# Mutating a minibinder against a PilZ domain protein

A glutamate sits beside a histidine in a short loop between two strands of our target, a PilZ domain-containing protein from Methylobacteriaceae. That loop and the nearby strands form the site for a helical minibinder of 66 residues. Nothing here has been measured: every structure and outcome is a computed prediction.

Target sequence: MSSHAECRFDTTSAAGEAGLIAVDEHTSIGCWVRGISAQDVEITVLDTSVVPDVFMLTSSPLETVAVCRTLWRTDEVIGARYR

Starting binder: PEELFQERLQGVNEGNLRERLEELGEELGIPEEDVDRFLREHRGRPALIIAAHFWFFYLRWARENQ

The two are predicted to dock like this:
Amino acid sequence: MSSHAECRFDTTSAAGEAGLIAVDEHTSIGCWVRGISAQDVEITVLDTSVVPDVFMLTSSPLETVAVCRTLWRTDEVIGARYR
Amino acid sequence: PEELFQERLQGVNEGNLRERLEELGEELGIPEEDVDRFLREHRGRPALIIAAHFWFFYLRWARENQ
Repeated sequence: MSSHAECRFDTTSAAGEAGLIAVDEHTSIGCWVRGISAQDVEITVLDTSVVPDVFMLTSSPLETVAVCRTLWRTDEVIGARYR
Repeated sequence: PEELFQERLQGVNEGNLRERLEELGEELGIPEEDVDRFLREHRGRPALIIAAHFWFFYLRWARENQ
């Protein structure tokens, strides 16, 4: 229901943008990030089990960093909300 | 602390990273010395990446200082 913010992540590309998720103090894993709405993203990784429920997502092409909270996950996809 | 991280890291870049993390650390109660060490350990990495790893630095610090 948020209609007041621009999407920080590209919603027009089916493939999404390259991103990184920090999964511990020194390790980041690669991911693909696709915007769903102004507050929601779909994140594709090789293994979602290593990603905590709350995580930091970065995208250098989009020059953004977001705190994401997981809404649902499959083996390779996380649906998350960010503020 | 999610809201604080989101607010303080909005618009972070190479030019403001140190200031933003020092402010964030102060608000979280992290000693300035520990924030400075974190920044030295991550020197040379892109600002967005450093900011993201600060989250896990905080989580570990908080666990150790509860």

The loop glutamate is target E25. All mutations are in the binder, and each mutant is compared with its parent, the best design so far.

## L9F

L9, in helix 1, only grazes target M56 and V65. Would L9F strengthen the binder's grip? No, predicted binding stays roughly where it was. The ring rests more fully against both residues, to no evident benefit, and the parent keeps leucine.

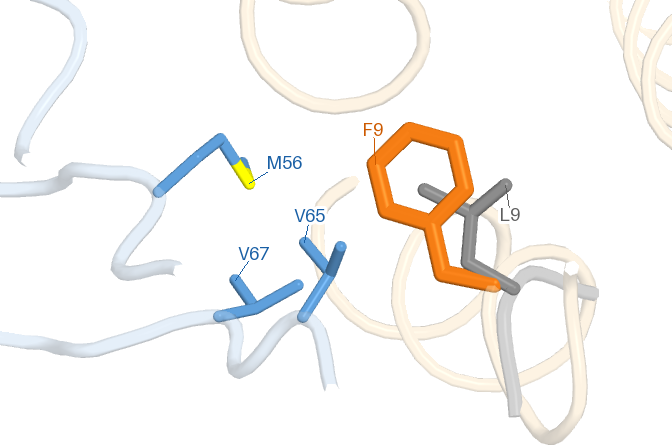
L9F beside target M56, V65 and V67, with the old side chain gray, the new one orange and target residues blue. In every panel, a dashed line is a polar contact in that particular model; the description keeps to bonds found in a majority of the models.

## Q6F

Q6, in helix 1, hydrogen-bonds to the backbone of target V67 and touches R83. True or false: Q6F would boost affinity? False; predicted affinity goes down. The mutant cannot be placed reliably on the target, perhaps because phenylalanine cannot supply that hydrogen bond.

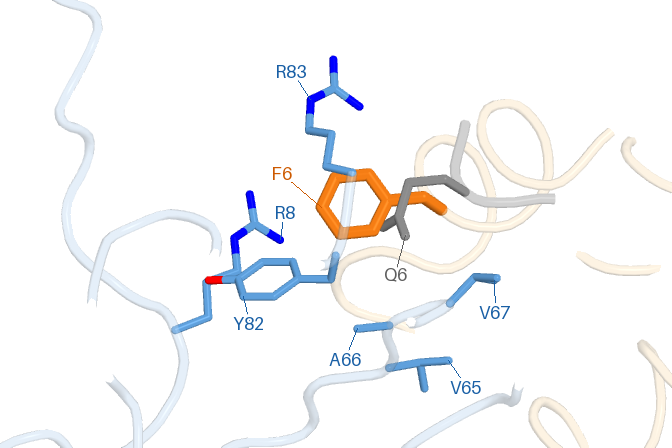
Q6F with target residues including V67 and R83.

## H53R

H53, in helix 4, lies against target A22, E25, H26 and T27, hydrogen-bonding to S28 and the backbone of D24 and E25. Is H53R a gain-of-affinity substitution? No, computed affinity is about unchanged, so histidine stays. Arginine loses the backbone bonds but still touches E25 and H26 and bonds to S28, which may suffice in this parent.

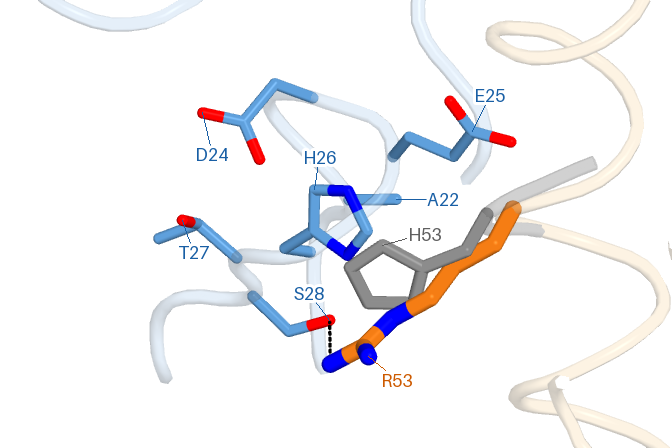
H53R with target A22 and D24 through S28.

## L59E

L59, in helix 4, has no lasting contact with the target. Which binds more tightly, L59E or the parent? Neither; they look equivalent in the prediction. Glutamate finds no steady partner either, and leucine stays.

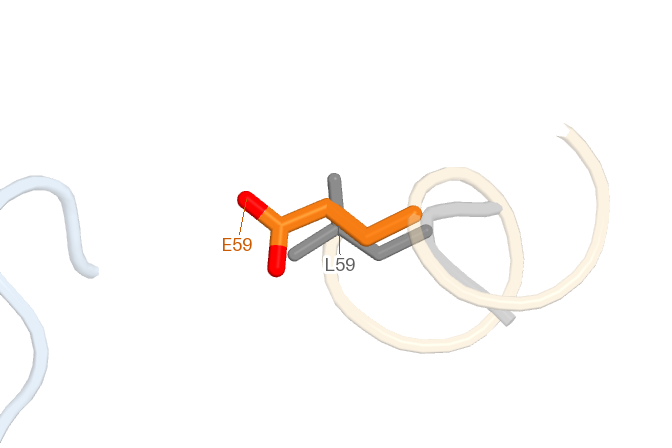
L59E, with no target residue near enough to draw.

## F56G

F56, in helix 4, covers target A22, V23, D24, E25 and P52. Does binding get worse or better with F56G? Better, the prediction says, and this mutant becomes the parent.

Glycine just brushes D24 and E25. Binder L9 now meets target M56 and binder F38 meets target E25, while binder A52 leaves M56 and H53 loses its bond to target S28. The large ring may have been crowding the site despite its many contacts.

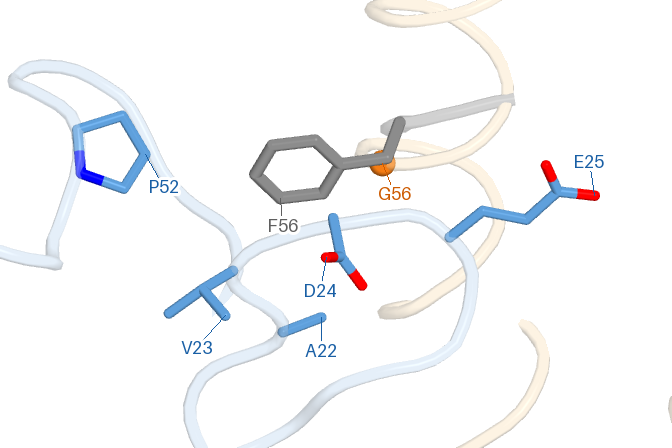
F56G with target A22 through E25 and P52.

## R60Y

R60, in helix 4, forms a salt bridge with target E25. Would R60Y tighten the grip? No, it weakens the modelled grip. Tyrosine makes no stable contact, and binder H42 loses a hydrogen bond to the E25 backbone. Binder R37 picks up a salt bridge to E25, apparently too little to compensate.

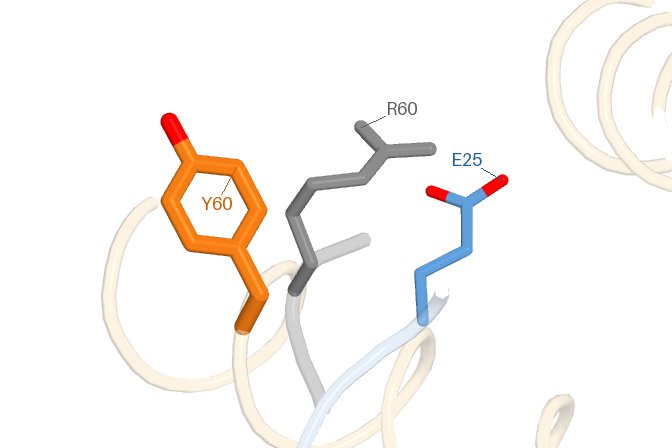
R60Y with target E25.

## A52V

A52, in helix 4, lightly touches target A22, M56 and T58. True or false: A52V would raise affinity? False; computed affinity falls. Valine presses against all three, but binder H42, L48 and I49 each lose a contact. The added bulk may push its neighbours out of position.

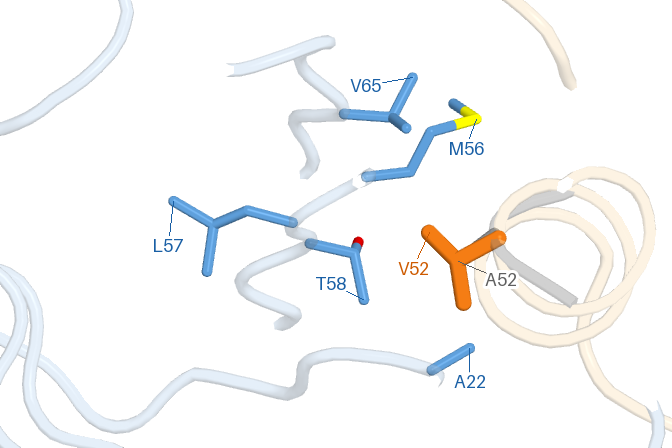
A52V with target residues including A22, M56 and T58.

## H53I

In this parent, H53 nestles against the target loop and bonds to the backbone of D24 and E25. Does H53I gain affinity? No, it reduces predicted affinity. Isoleucine touches only E25, and binder R60 loses its salt bridge. A branched, nonpolar side chain seems a poor match for this polar loop.

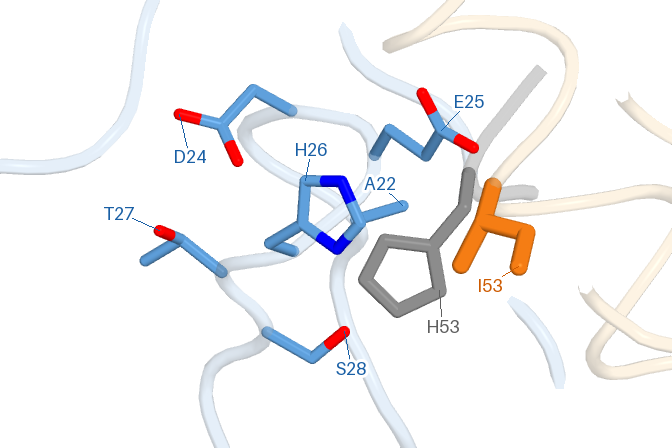
H53I with target A22 and D24 through S28.

## G56Q

G56 skims target D24 and E25. Which holds the target more tightly, G56Q or the parent? The parent is predicted to. Glutamine touches target A22, V23 and D24 and bonds to the A22 backbone, but binder F38 and L48 lose contacts. As with phenylalanine, a large side chain here may cost more than it contributes.

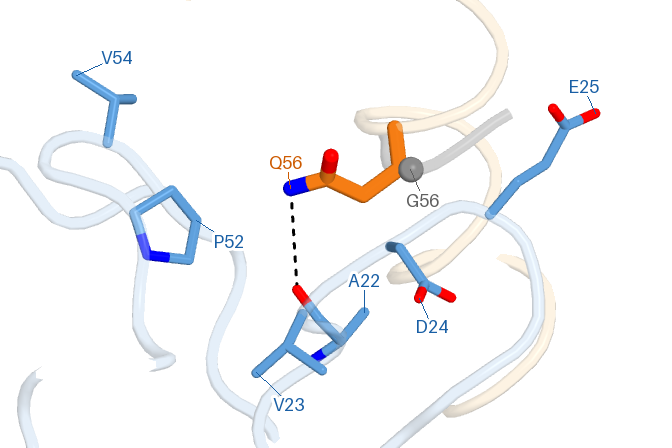
G56Q with target A22 through E25, P52 and V54.

## L48S

L48, in helix 4, rests on target E63, T64 and V65. Is binding worse or better with L48S? Worse, according to the model. Serine makes only glancing contact with target T58, L62, T64 and V65, and is probably too small to cover this patch.

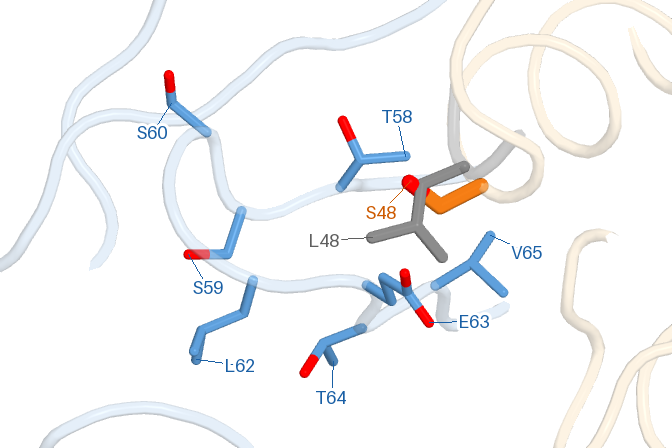
L48S with target residues including T58 and L62 through V65.

## E2S

E2, in helix 1, lies across target V54 and V67 and forms a salt bridge with R69. Would E2S strengthen the hold? No, it greatly weakens predicted binding, and no trustworthy bound arrangement emerges. Serine lacks both the charge and the reach that probably anchor this end of the helix.

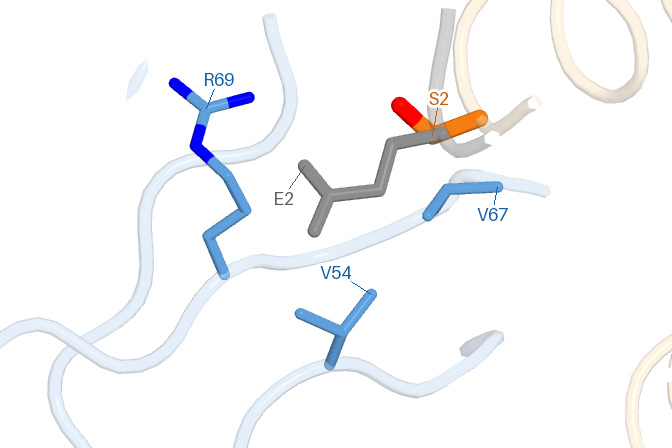
E2S with target V54, V67 and R69.

## G11N/H53Q

G11, in a binder loop, has no steady target partner, while H53 holds the backbone of target D24 and E25. True or false: G11N/H53Q would boost affinity? False; predicted affinity drops sharply.

N11 finds no partner either. Q53 touches target E25 and H26 and bonds to S28 and the E25 backbone, but loses A22, D24 and T27. That makes H53Q the likelier cause, though the two mutations cannot be separated here.

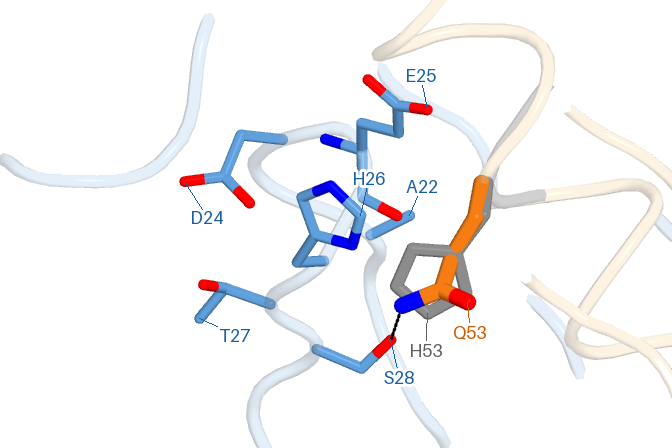
H53Q with target A22 and D24 through S28.

## E41S

E41, in helix 3, puts its negative charge near target E25. Is E41S an affinity-raising substitution? No, expected affinity is essentially level, and glutamate stays. Serine removes the like charge and grazes target H26, so any repulsion was perhaps mild.

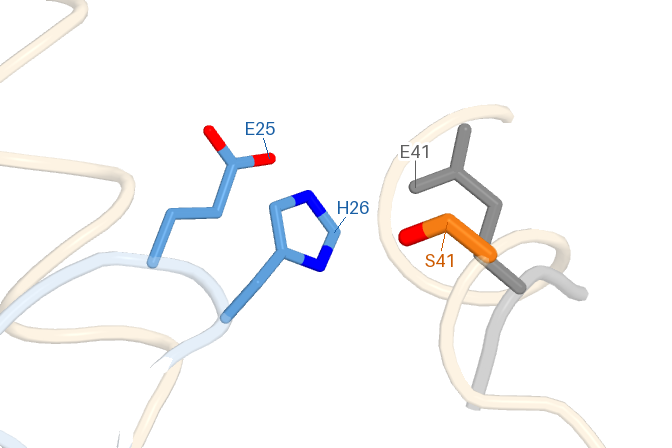
E41S with target E25 and H26.

## L48Y/A62R

Both positions lie in helix 4, where L48 contacts target E63, T64 and V65 and A62 has no regular partner. Which binds more tightly, L48Y/A62R or the parent? The mutant does in the prediction, and both mutations carry forward.

Tyrosine keeps leucine's contacts and adds target T58 and S60, while binder I49 shifts from target L20 to T58. R62 makes no steady contact. Broader coverage by the ring is a plausible explanation, but this pair alone cannot assign credit.

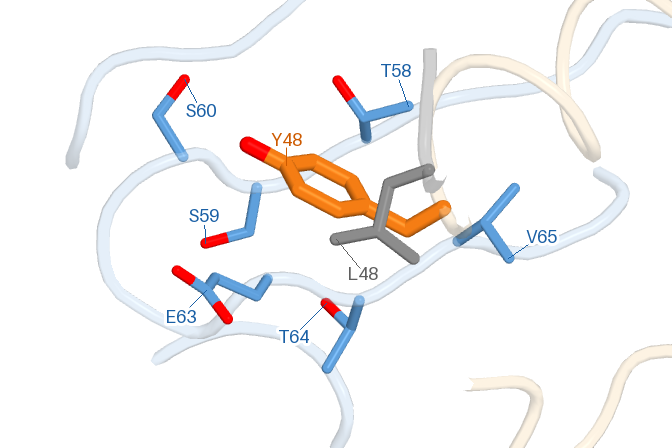
L48Y with target T58 through S60 and E63 through V65.

## H53F

H53 still touches target A22 and E25 through S28, with its backbone bonds intact. Does H53F make binding worse or better? Worse, by the computed comparison. Phenylalanine touches the same residues but forms no hydrogen bonds, suggesting that a flat ring needs polar atoms to suit this spot.

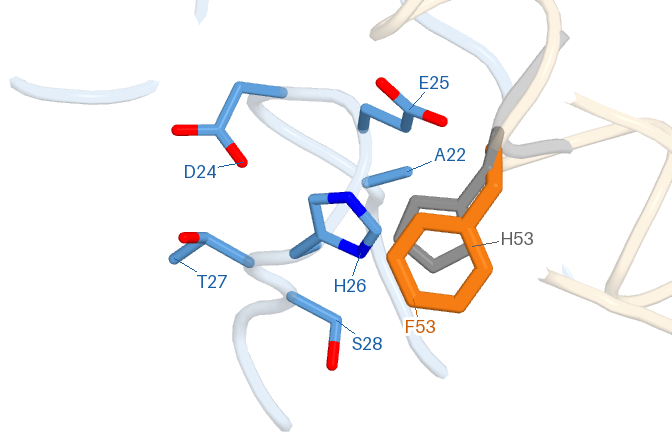
H53F with target A22 and D24 through S28.

## E2R

E2 still pairs with target R69 and leans on V54 and V67. Would E2R improve the grip? No, the modelled grip is far weaker, and the binder's placement becomes uncertain. Arginine is long, but its positive charge would presumably repel R69.

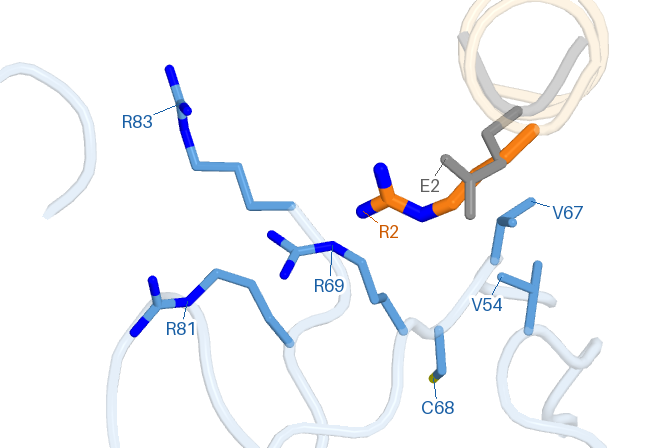
E2R with target residues including V54, V67 and R69.

## G56P

G56 remains in faint contact with target D24 and E25. True or false: G56P would increase affinity? True, predicted affinity goes up, and this mutant becomes the parent.

Proline settles against D24 and E25. Binder Q6 again bonds to the backbone of target V67, while binder F38 leaves E25. Proline often disrupts helices, but here its compact ring may fill a space too tight for phenylalanine or glutamine.

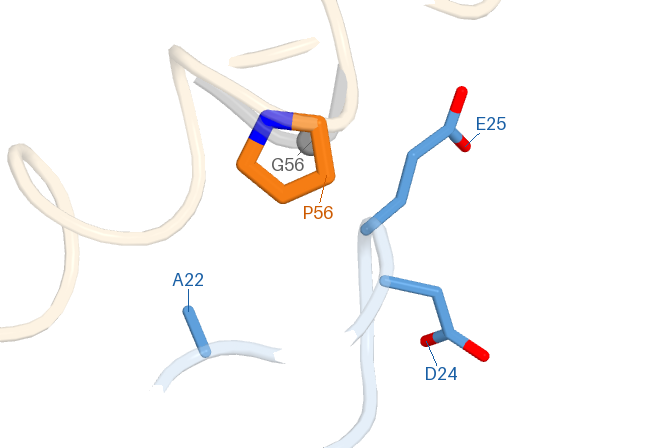
G56P with target A22, D24 and E25.

## Y48L

Y48 now spans target T58, S60, E63 and T64. Is Y48L a gain-of-affinity substitution? No, it lowers computed affinity. Leucine reaches only target E63 and V65, and binder I49 slips from target T58 back to L20. Because binder R62 remains, this reversal shows that tyrosine itself contributes, probably through its wider reach.

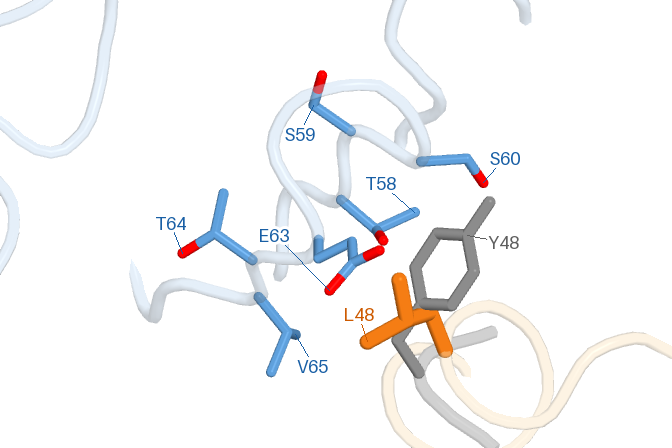
Y48L with target T58 through S60 and E63 through V65.

## What this target wants from a binder

The best design is L48Y/F56P/A62R, predicted to bind far better than the start.

Final binder: PEELFQERLQGVNEGNLRERLEELGEELGIPEEDVDRFLREHRGRPAYIIAAHFWPFYLRWRRENQ

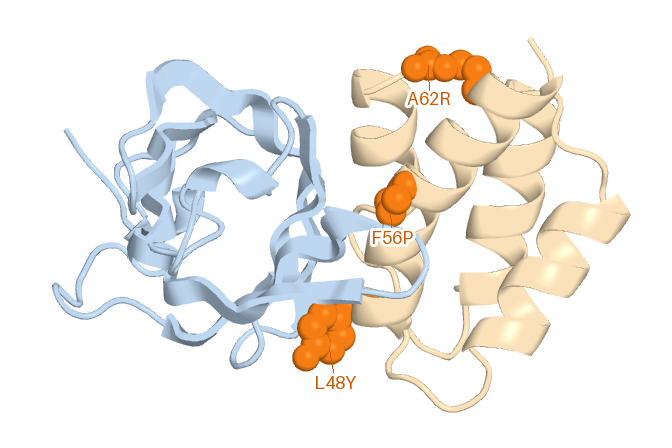
The final complex, with the target pale blue, the binder pale orange and the side chains of L48Y/F56P/A62R as orange spheres.

In binder helix 1, the predictions favor glutamate at position 2, facing target R69, and a hydrogen-bonding glutamine at 6, facing the backbone of target V67. In helix 4, they favor a broad tyrosine at 48 and a compact proline at 56. Binder W55 covers target V54 and M56, though no mutant tests it.

Around target E25, they favor polar partners: a positive arginine at binder position 60, and a side chain able to hydrogen-bond at 53. Histidine is the best-supported choice there, although arginine matches it in the starting design. Binder H42 and F57 also contact E25 but are untested.

The predictions argue against removing or reversing the charge at 2, placing nonpolar residues at 6 or 53, shrinking 48, enlarging 52, putting a long or bulky residue at 56, and giving up the salt bridge at 60. Extra contacts at one position can come with losses at others, so judge each mutation across the whole interface.